# Designing a minibinder against a CYTH domain

A tyrosine stands out from one strand of this site, offering both an aromatic ring and a hydroxyl. Acidic side chains lie near it, and a glycine-rich loop and a helix complete the surface. The target is a CYTH domain-containing protein from Bacteria candidate phyla, and the binder is a helical miniprotein of 82 residues.

Target sequence: MKFDQKIEKKSSEDNKVEEILKTLSVEGKDVNFDLEGKKYSFKYEYADTGEPGGGVDIYELLINKESVNESDERFIEVKKLFEKVYYIRARFEAP

Starting binder: SLNEISDEEFQEALDAVDKIADSLGVSDKDRKLIHKGLLKLKDTMPAEFFRQLAARIKYYAKGGDPEFQERQLSRLKKAAEQ

All structures and binding effects here are computed, so experiments might tell a different story. Each trial makes replacements in the parent, the best design so far. Target residues are labelled as such, and all others belong to the binder.

## Helices 3 and 4 against the target's loops and strands

Problem 1. M45, in a loop, rests against target S71, and A55, in helix 3, against target T49. What is the net effect of M45H+A55L?

Solution. A net loss in predicted binding, so the parent stays. The variant has no reliable bound structure. Leucine may crowd the target's loop, or histidine may pack less well than methionine, but the effects cannot be separated.

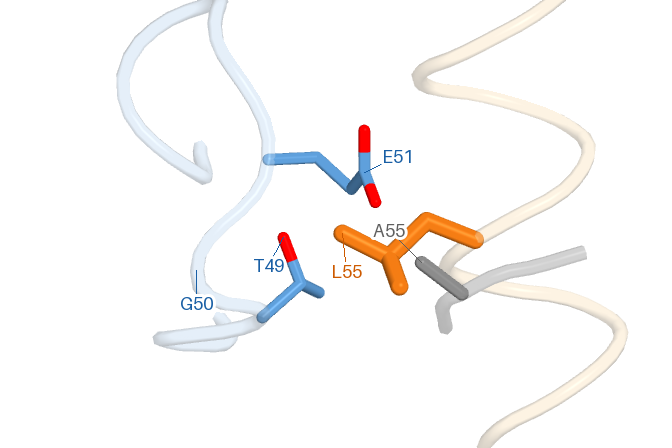
A55L laid onto the parent's pose near target T49, G50 and E51, with the old side chain gray, the new one orange and target residues blue. In every panel, a dashed line is a polar contact in that particular model; some don't hold up in repeat predictions, and the text doesn't count them.

Problem 2. In helix 3, Q52 hydrogen-bonds to target T49 and the backbone of target E51 and P52, while R56 touches target A47 and bonds to the backbone of target G55. R71, in helix 4, forms a salt bridge with target E45, lies against target Y59 and sits near the like charge of target K29. Does Q52N+R56T+R71K weaken the interaction?

Solution. Yes, it is predicted to weaken, and the binder's placement becomes uncertain. Each new side chain is shorter, so similar polarity may not make up for lost reach.

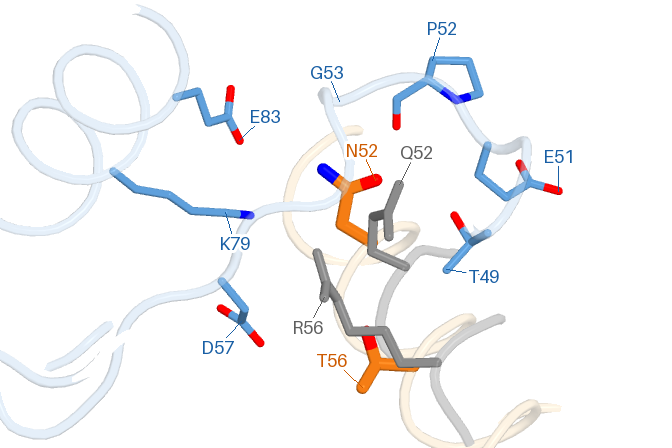
Q52N and R56T on the parent's pose, with target T49, E51, P52 and D57.

Problem 3. R56 meets target A47 and G55, and R71 meets target E45 and Y59. R75, in helix 4, forms salt bridges with target D57 and E70 and leans on target Y59. Is R56Y+R71W+R75Y harmful or helpful?

Solution. Harmful, according to the prediction, which yields no dependable complex. Aromatic rings offer packing surface but no positive charge, a likely drawback beside these carboxylates.

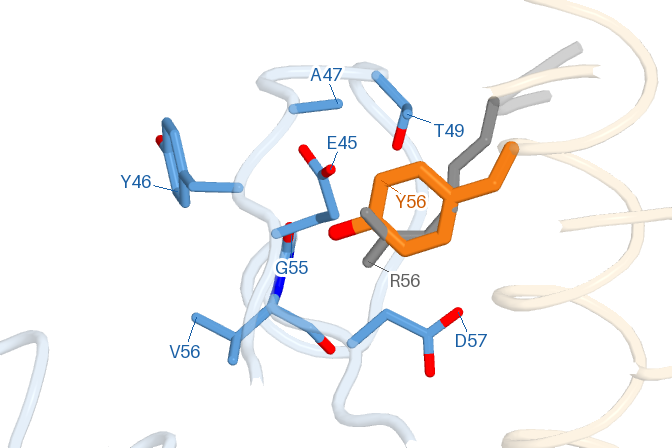
R56Y on the parent's pose, with target E45, A47, G55 and D57.

Problem 4. R75 pairs with target D57 and E70. Would you expect R75K alone to help the binder engage?

Solution. No, it is expected to hinder engagement, and no clear binding mode emerges. Lysine keeps the charge, so the loss suggests a need for arginine's longer reach and broad guanidinium group, which can share hydrogen bonds between carboxylates.

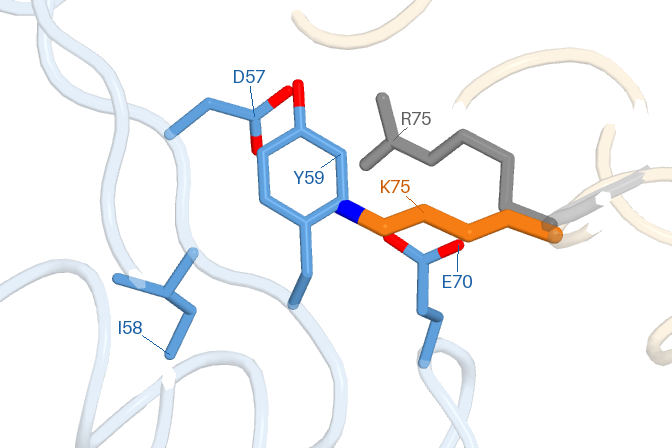
R75K on the parent's pose, with target D57, Y59 and E70.

Problem 5. E8, in helix 1, has no lasting contact with the target. Q52 hydrogen-bonds to the target's glycine-rich loop, and the binder's own Y59, in helix 3, covers target A47 and D48. Gain, loss or no change from E8K+Q52I+Y59V?

Solution. A predicted loss, with the new contacts uncertain. Isoleucine cannot make glutamine's side-chain hydrogen bonds, and valine covers less surface than tyrosine; either could contribute.

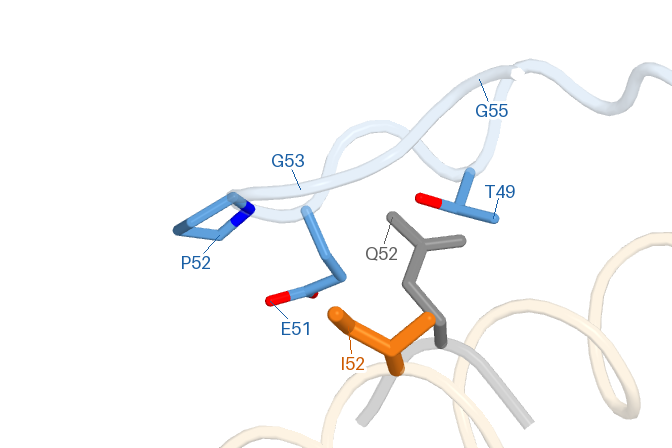
Q52I with target T49, E51, P52 and G53.

## Around target E45, D57 and Y59

Problem 6. F68, in helix 4, only grazes target Y59. R71 lies against that ring and pairs with target E45, near target K29. What is the net effect of F68R+R71E?

Solution. A net gain in predicted binding, and this variant becomes the parent. R68 takes over the salt bridge with target E45 and hydrogen-bonds to target Y59. E71 still touches the ring, though close to the like charge of target E60.

Elsewhere, Q52 gains contact with target G54 and a hydrogen bond to target K79, but loses its bond to the backbone of target E51. R56 releases target G55 and nears the positive target K79, and M45 leaves target S71. The new contacts of R68 plausibly explain the gain, but neither replacement is tested alone.

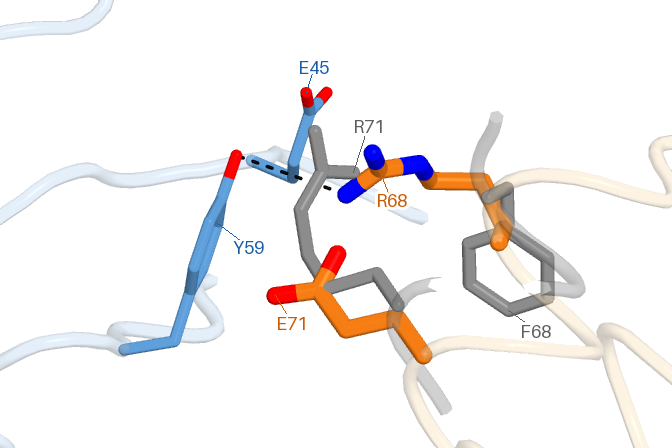
F68R and R71E with target E45 and Y59.

Problem 7. M45 now rests on target E70, R51 in helix 3 brushes target E51, and E71 touches target Y59. Does M45N+R51Q+E71I weaken the interaction?

Solution. Yes, the predicted interaction is much weaker. Without a trustworthy bound structure, the contacts do not explain so large a loss.

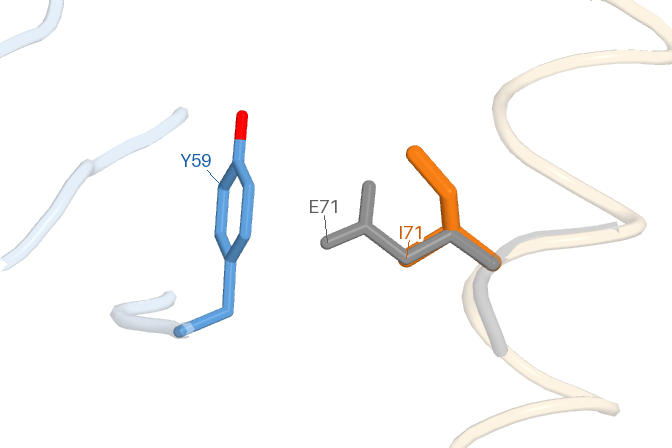
E71I on the parent's pose, with target Y59.

Problem 8. E71 sits by target Y59 and E60. R75 bridges target D57 and E70 and now also bonds to the backbone of target I58. The terminal Q82 hydrogen-bonds to target N69. Is E71F+R75S+Q82N harmful or helpful?

Solution. Very harmful, the prediction suggests, with no settled placement. Serine has neither arginine's charge nor its length, making R75S a likely contributor, though the other replacements may share the blame.

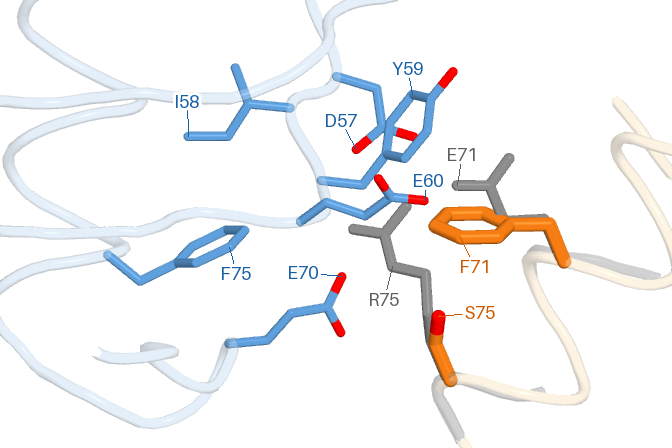
R75S and E71F on the parent's pose, with target D57, Y59, E60 and E70.

Problem 9. R56 now forms a salt bridge with target D57, near target K79. R75 pairs with the same aspartate and with target E70. Would you expect R56E+R75L to help engagement?

Solution. No, it is expected to hinder engagement severely. No reliable complex emerges. In the parent's arrangement, target D57 would lose its arginine partners and face another carboxylate, probably outweighing any attraction between E56 and target K79.

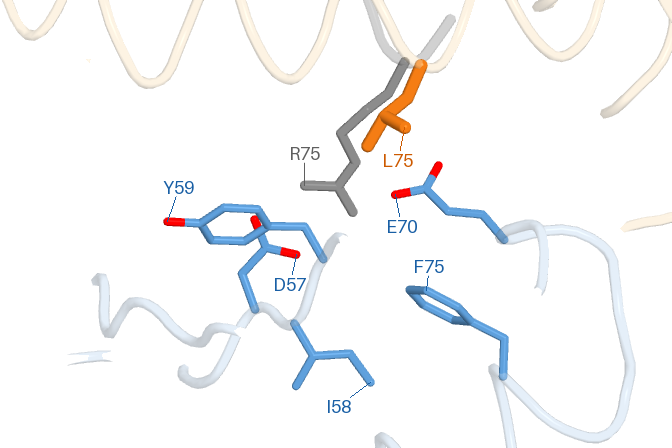
R75L on the parent's pose, with target D57, Y59 and E70.

Problem 10. F49, in helix 3, lies against target I76 and K80. Q72, in helix 4, hydrogen-bonds to target D57, which R75 also engages. Gain, loss or no change from F49E+Q72M+R75K?

Solution. A large predicted loss, leaving the binding mode unclear. R75K is already unfavorable alone in trial 4. Putting a charge beside target I76 and removing the amide of Q72 may add to the cost.

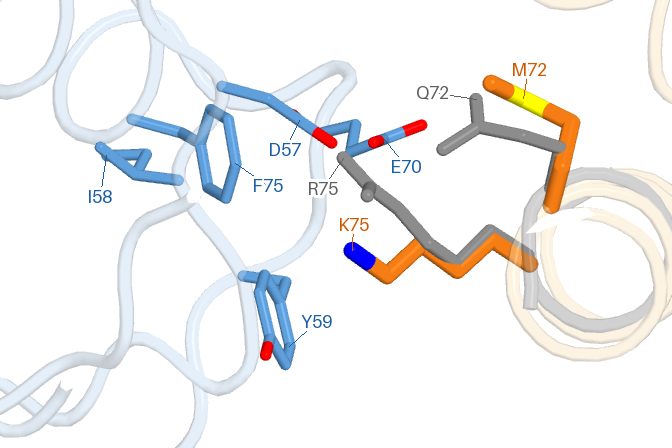
R75K and Q72M on the parent's pose, with target D57, Y59 and E70.

Problem 11. A55 touches target E51, binder Y59 covers target A47, D48 and T49, and R75 holds target D57 and E70. What is the net effect of A55E+Y59F+R75S?

Solution. A large net loss in predicted binding, again without a dependable structure. Phenylalanine preserves the ring, so the likelier causes are the loss of R75's salt bridges and a new negative charge beside target E51.

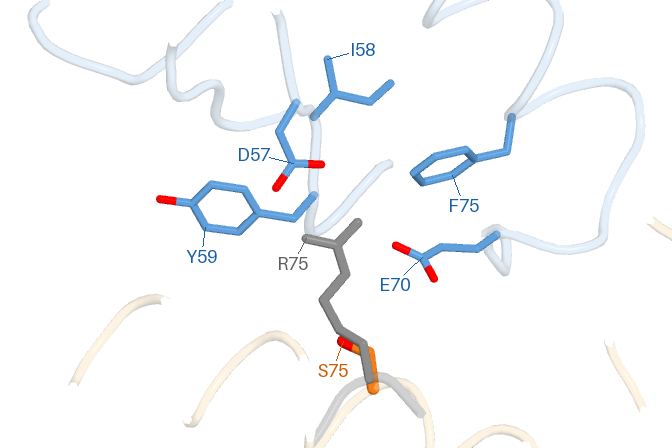
R75S on the parent's pose, with target D57, I58 and E70.

## Target Y59 and the stretch from N69 to K80

Problem 12. F49 contacts target I76 and K80, E71 touches target Y59 near target E60, and Q82 hydrogen-bonds to target N69. Does F49P+E71R+Q82L weaken the interaction?

Solution. No, the predicted interaction tightens greatly, and all three replacements pass into the parent. The restored R71 pairs with target E45 and lies on target Y59. P49 keeps contact with target I76, and L82 rests against target N69. R56 gains a salt bridge with target E45 and bonds to the backbone of target G54 and G55, and is no longer close to target K79. Hydrogen bonds from R68 to target Y59 and from Q72 to target D57 disappear.

Arginine probably suits this acidic patch better than glutamate, which would mean trial 6 gains despite R71E. Proline may be tolerated because it sits near the start of helix 3. No single replacement can be credited.

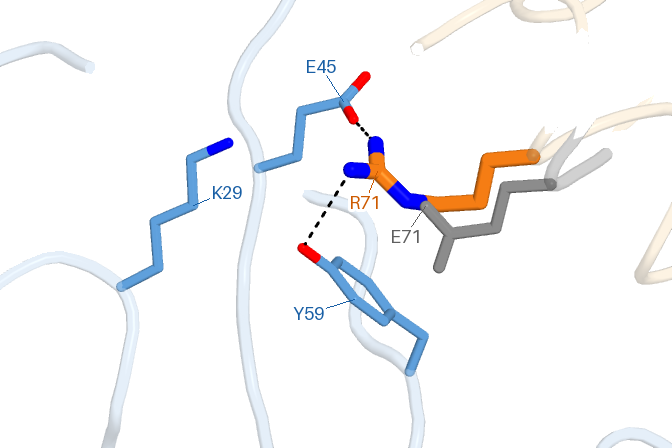
E71R with target K29, E45 and Y59.

Problem 13. In this parent, the loop residue M45 is back against target S71. Is M45L harmful or helpful?

Solution. Helpful, by prediction, and L45 is carried forward. It touches target I76 as well as target S71, while L41 in helix 2 gains contact with target E70. Branched, less flexible leucine seems to fit more snugly where the target's loop meets its helix.

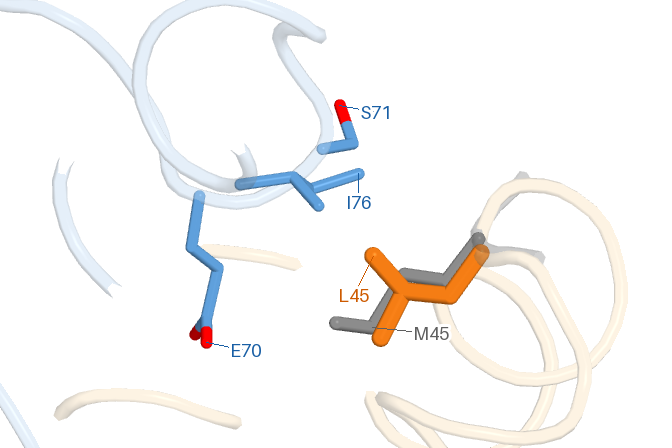
M45L with target E70, S71 and I76.

## The glycine-rich loop and the rim of the site

Problem 14. R56 pairs with target E45 and D57, touches target T49 and bonds to the backbone of target G54 and G55. L82 rests on target N69. Would you expect R56Q+L82A to help engagement?

Solution. No, it is predicted to hinder engagement. Q56 keeps the bond to target G54 and contact with target D57, but forms no salt bridges, and A82 hardly reaches target N69. Target E45 also loses its hydrogen bond from Y60 and its packing with R68, although A55 gains contact with target T49. Both lost charge and reduced packing may matter.

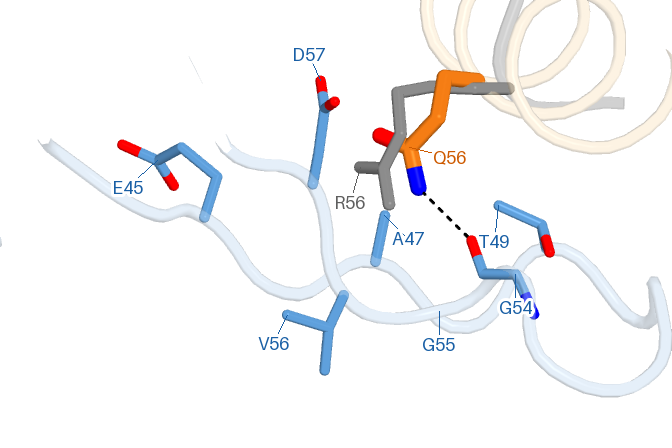
R56Q with target E45, G54, G55 and D57.

Problem 15. The methyl group of A55 sits against target E51. Gain, loss or no change from A55E?

Solution. A loss in computed binding. E55 brings its carboxylate close to that of target E51, and Q52 no longer rests against target G53. Charge repulsion probably disturbs the fit along this loop.

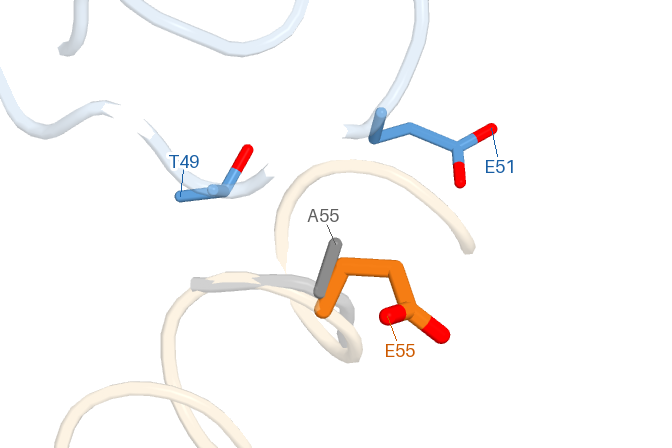
A55E with target T49 and E51.

Problem 16. T44, in helix 2, skims target S71. R56 links target E45 and D57 with the glycine-rich loop, and binder Y59 spans target A47, D48 and T49. What is the net effect of T44N+R56Q+Y59A?

Solution. A large net loss in predicted binding. N44 remains marginal, Q56 touches target D57 and bonds to the backbone of target V56, and A59 reaches only target T49, which A55 now also touches. Q52 loses its hold on target P52 and G53. The drop exceeds that in trial 14, which shares R56Q, suggesting that the tyrosine ring matters, though the comparison does not isolate it.

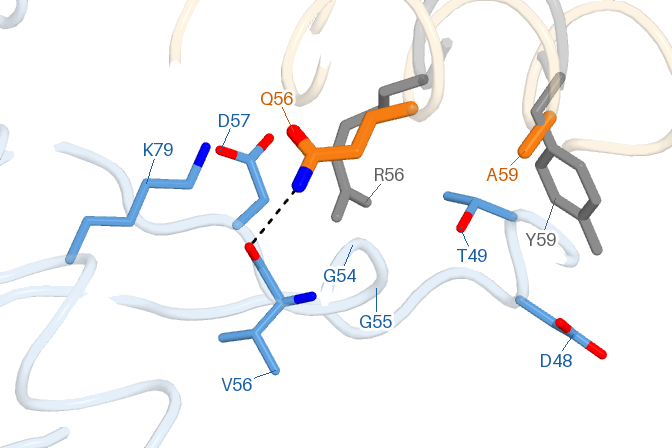
R56Q and Y59A with target D48, T49, V56 and D57.

Problem 17. P46, in a loop, leans on target I76, while R71 pairs with target E45 and touches target Y59. Does P46Y+R71L weaken the interaction?

Solution. Yes, it is predicted to weaken sharply, and the binder cannot be placed reliably. Leucine cannot form the salt bridge, but trial 6 improves without one at this position. A bulky tyrosine replacing the loop's rigid proline may therefore also contribute.

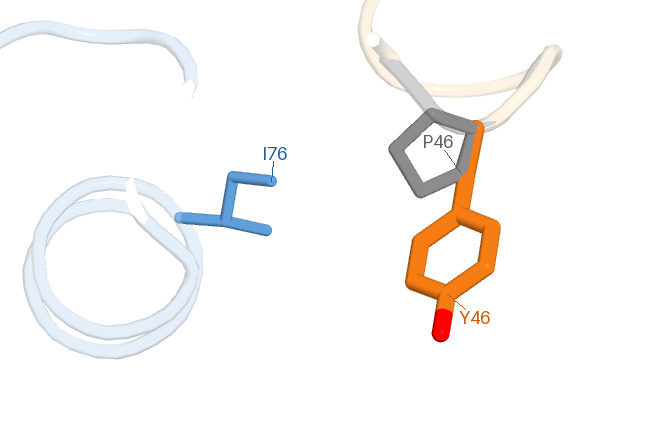
P46Y on the parent's pose, with target I76.

## The whole interface

The best design comes from trial 13. It carries M45L+F49P+F68R+Q82L relative to the start and is predicted to bind far better, with a confidently modelled interface.

Final binder: SLNEISDEEFQEALDAVDKIADSLGVSDKDRKLIHKGLLKLKDTLPAEPFRQLAARIKYYAKGGDPERQERQLSRLKKAAEL

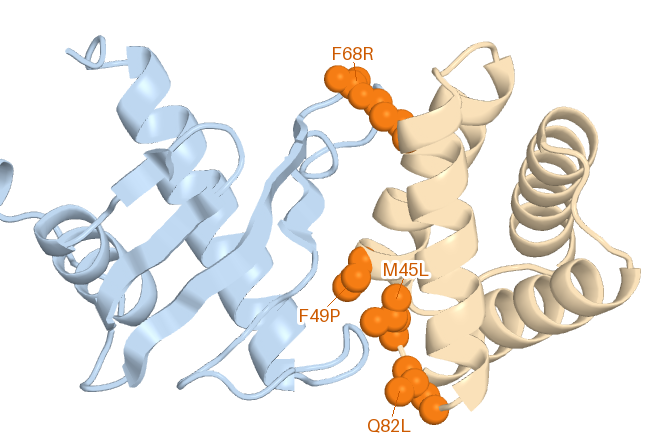
The final complex, with the target pale blue, the binder pale orange and side chains that differ from the start as orange spheres.

The predictions favor arginines facing the target's acids: R75 at target D57 and E70, R56 at target E45 and D57, and R71 at target E45 and Y59, with R68 packing alongside. The evidence is clearest for R75, where even lysine falls short.

Along the target's glycine-rich loop, they favor a hydrogen-bonding glutamine at 52, a small uncharged residue at 55 and tyrosine at 59, although positions 52 and 59 change only alongside others. Y60, never replaced, hydrogen-bonds to target E45. At the rim, they favor leucine at 45 against target S71 and I76, with less direct support for prolines at 46 and 49 and leucine at 82.

The predictions argue against shortening or neutralizing R56 and R75, putting an acid beside target E51, and stripping the ring from binder Y59.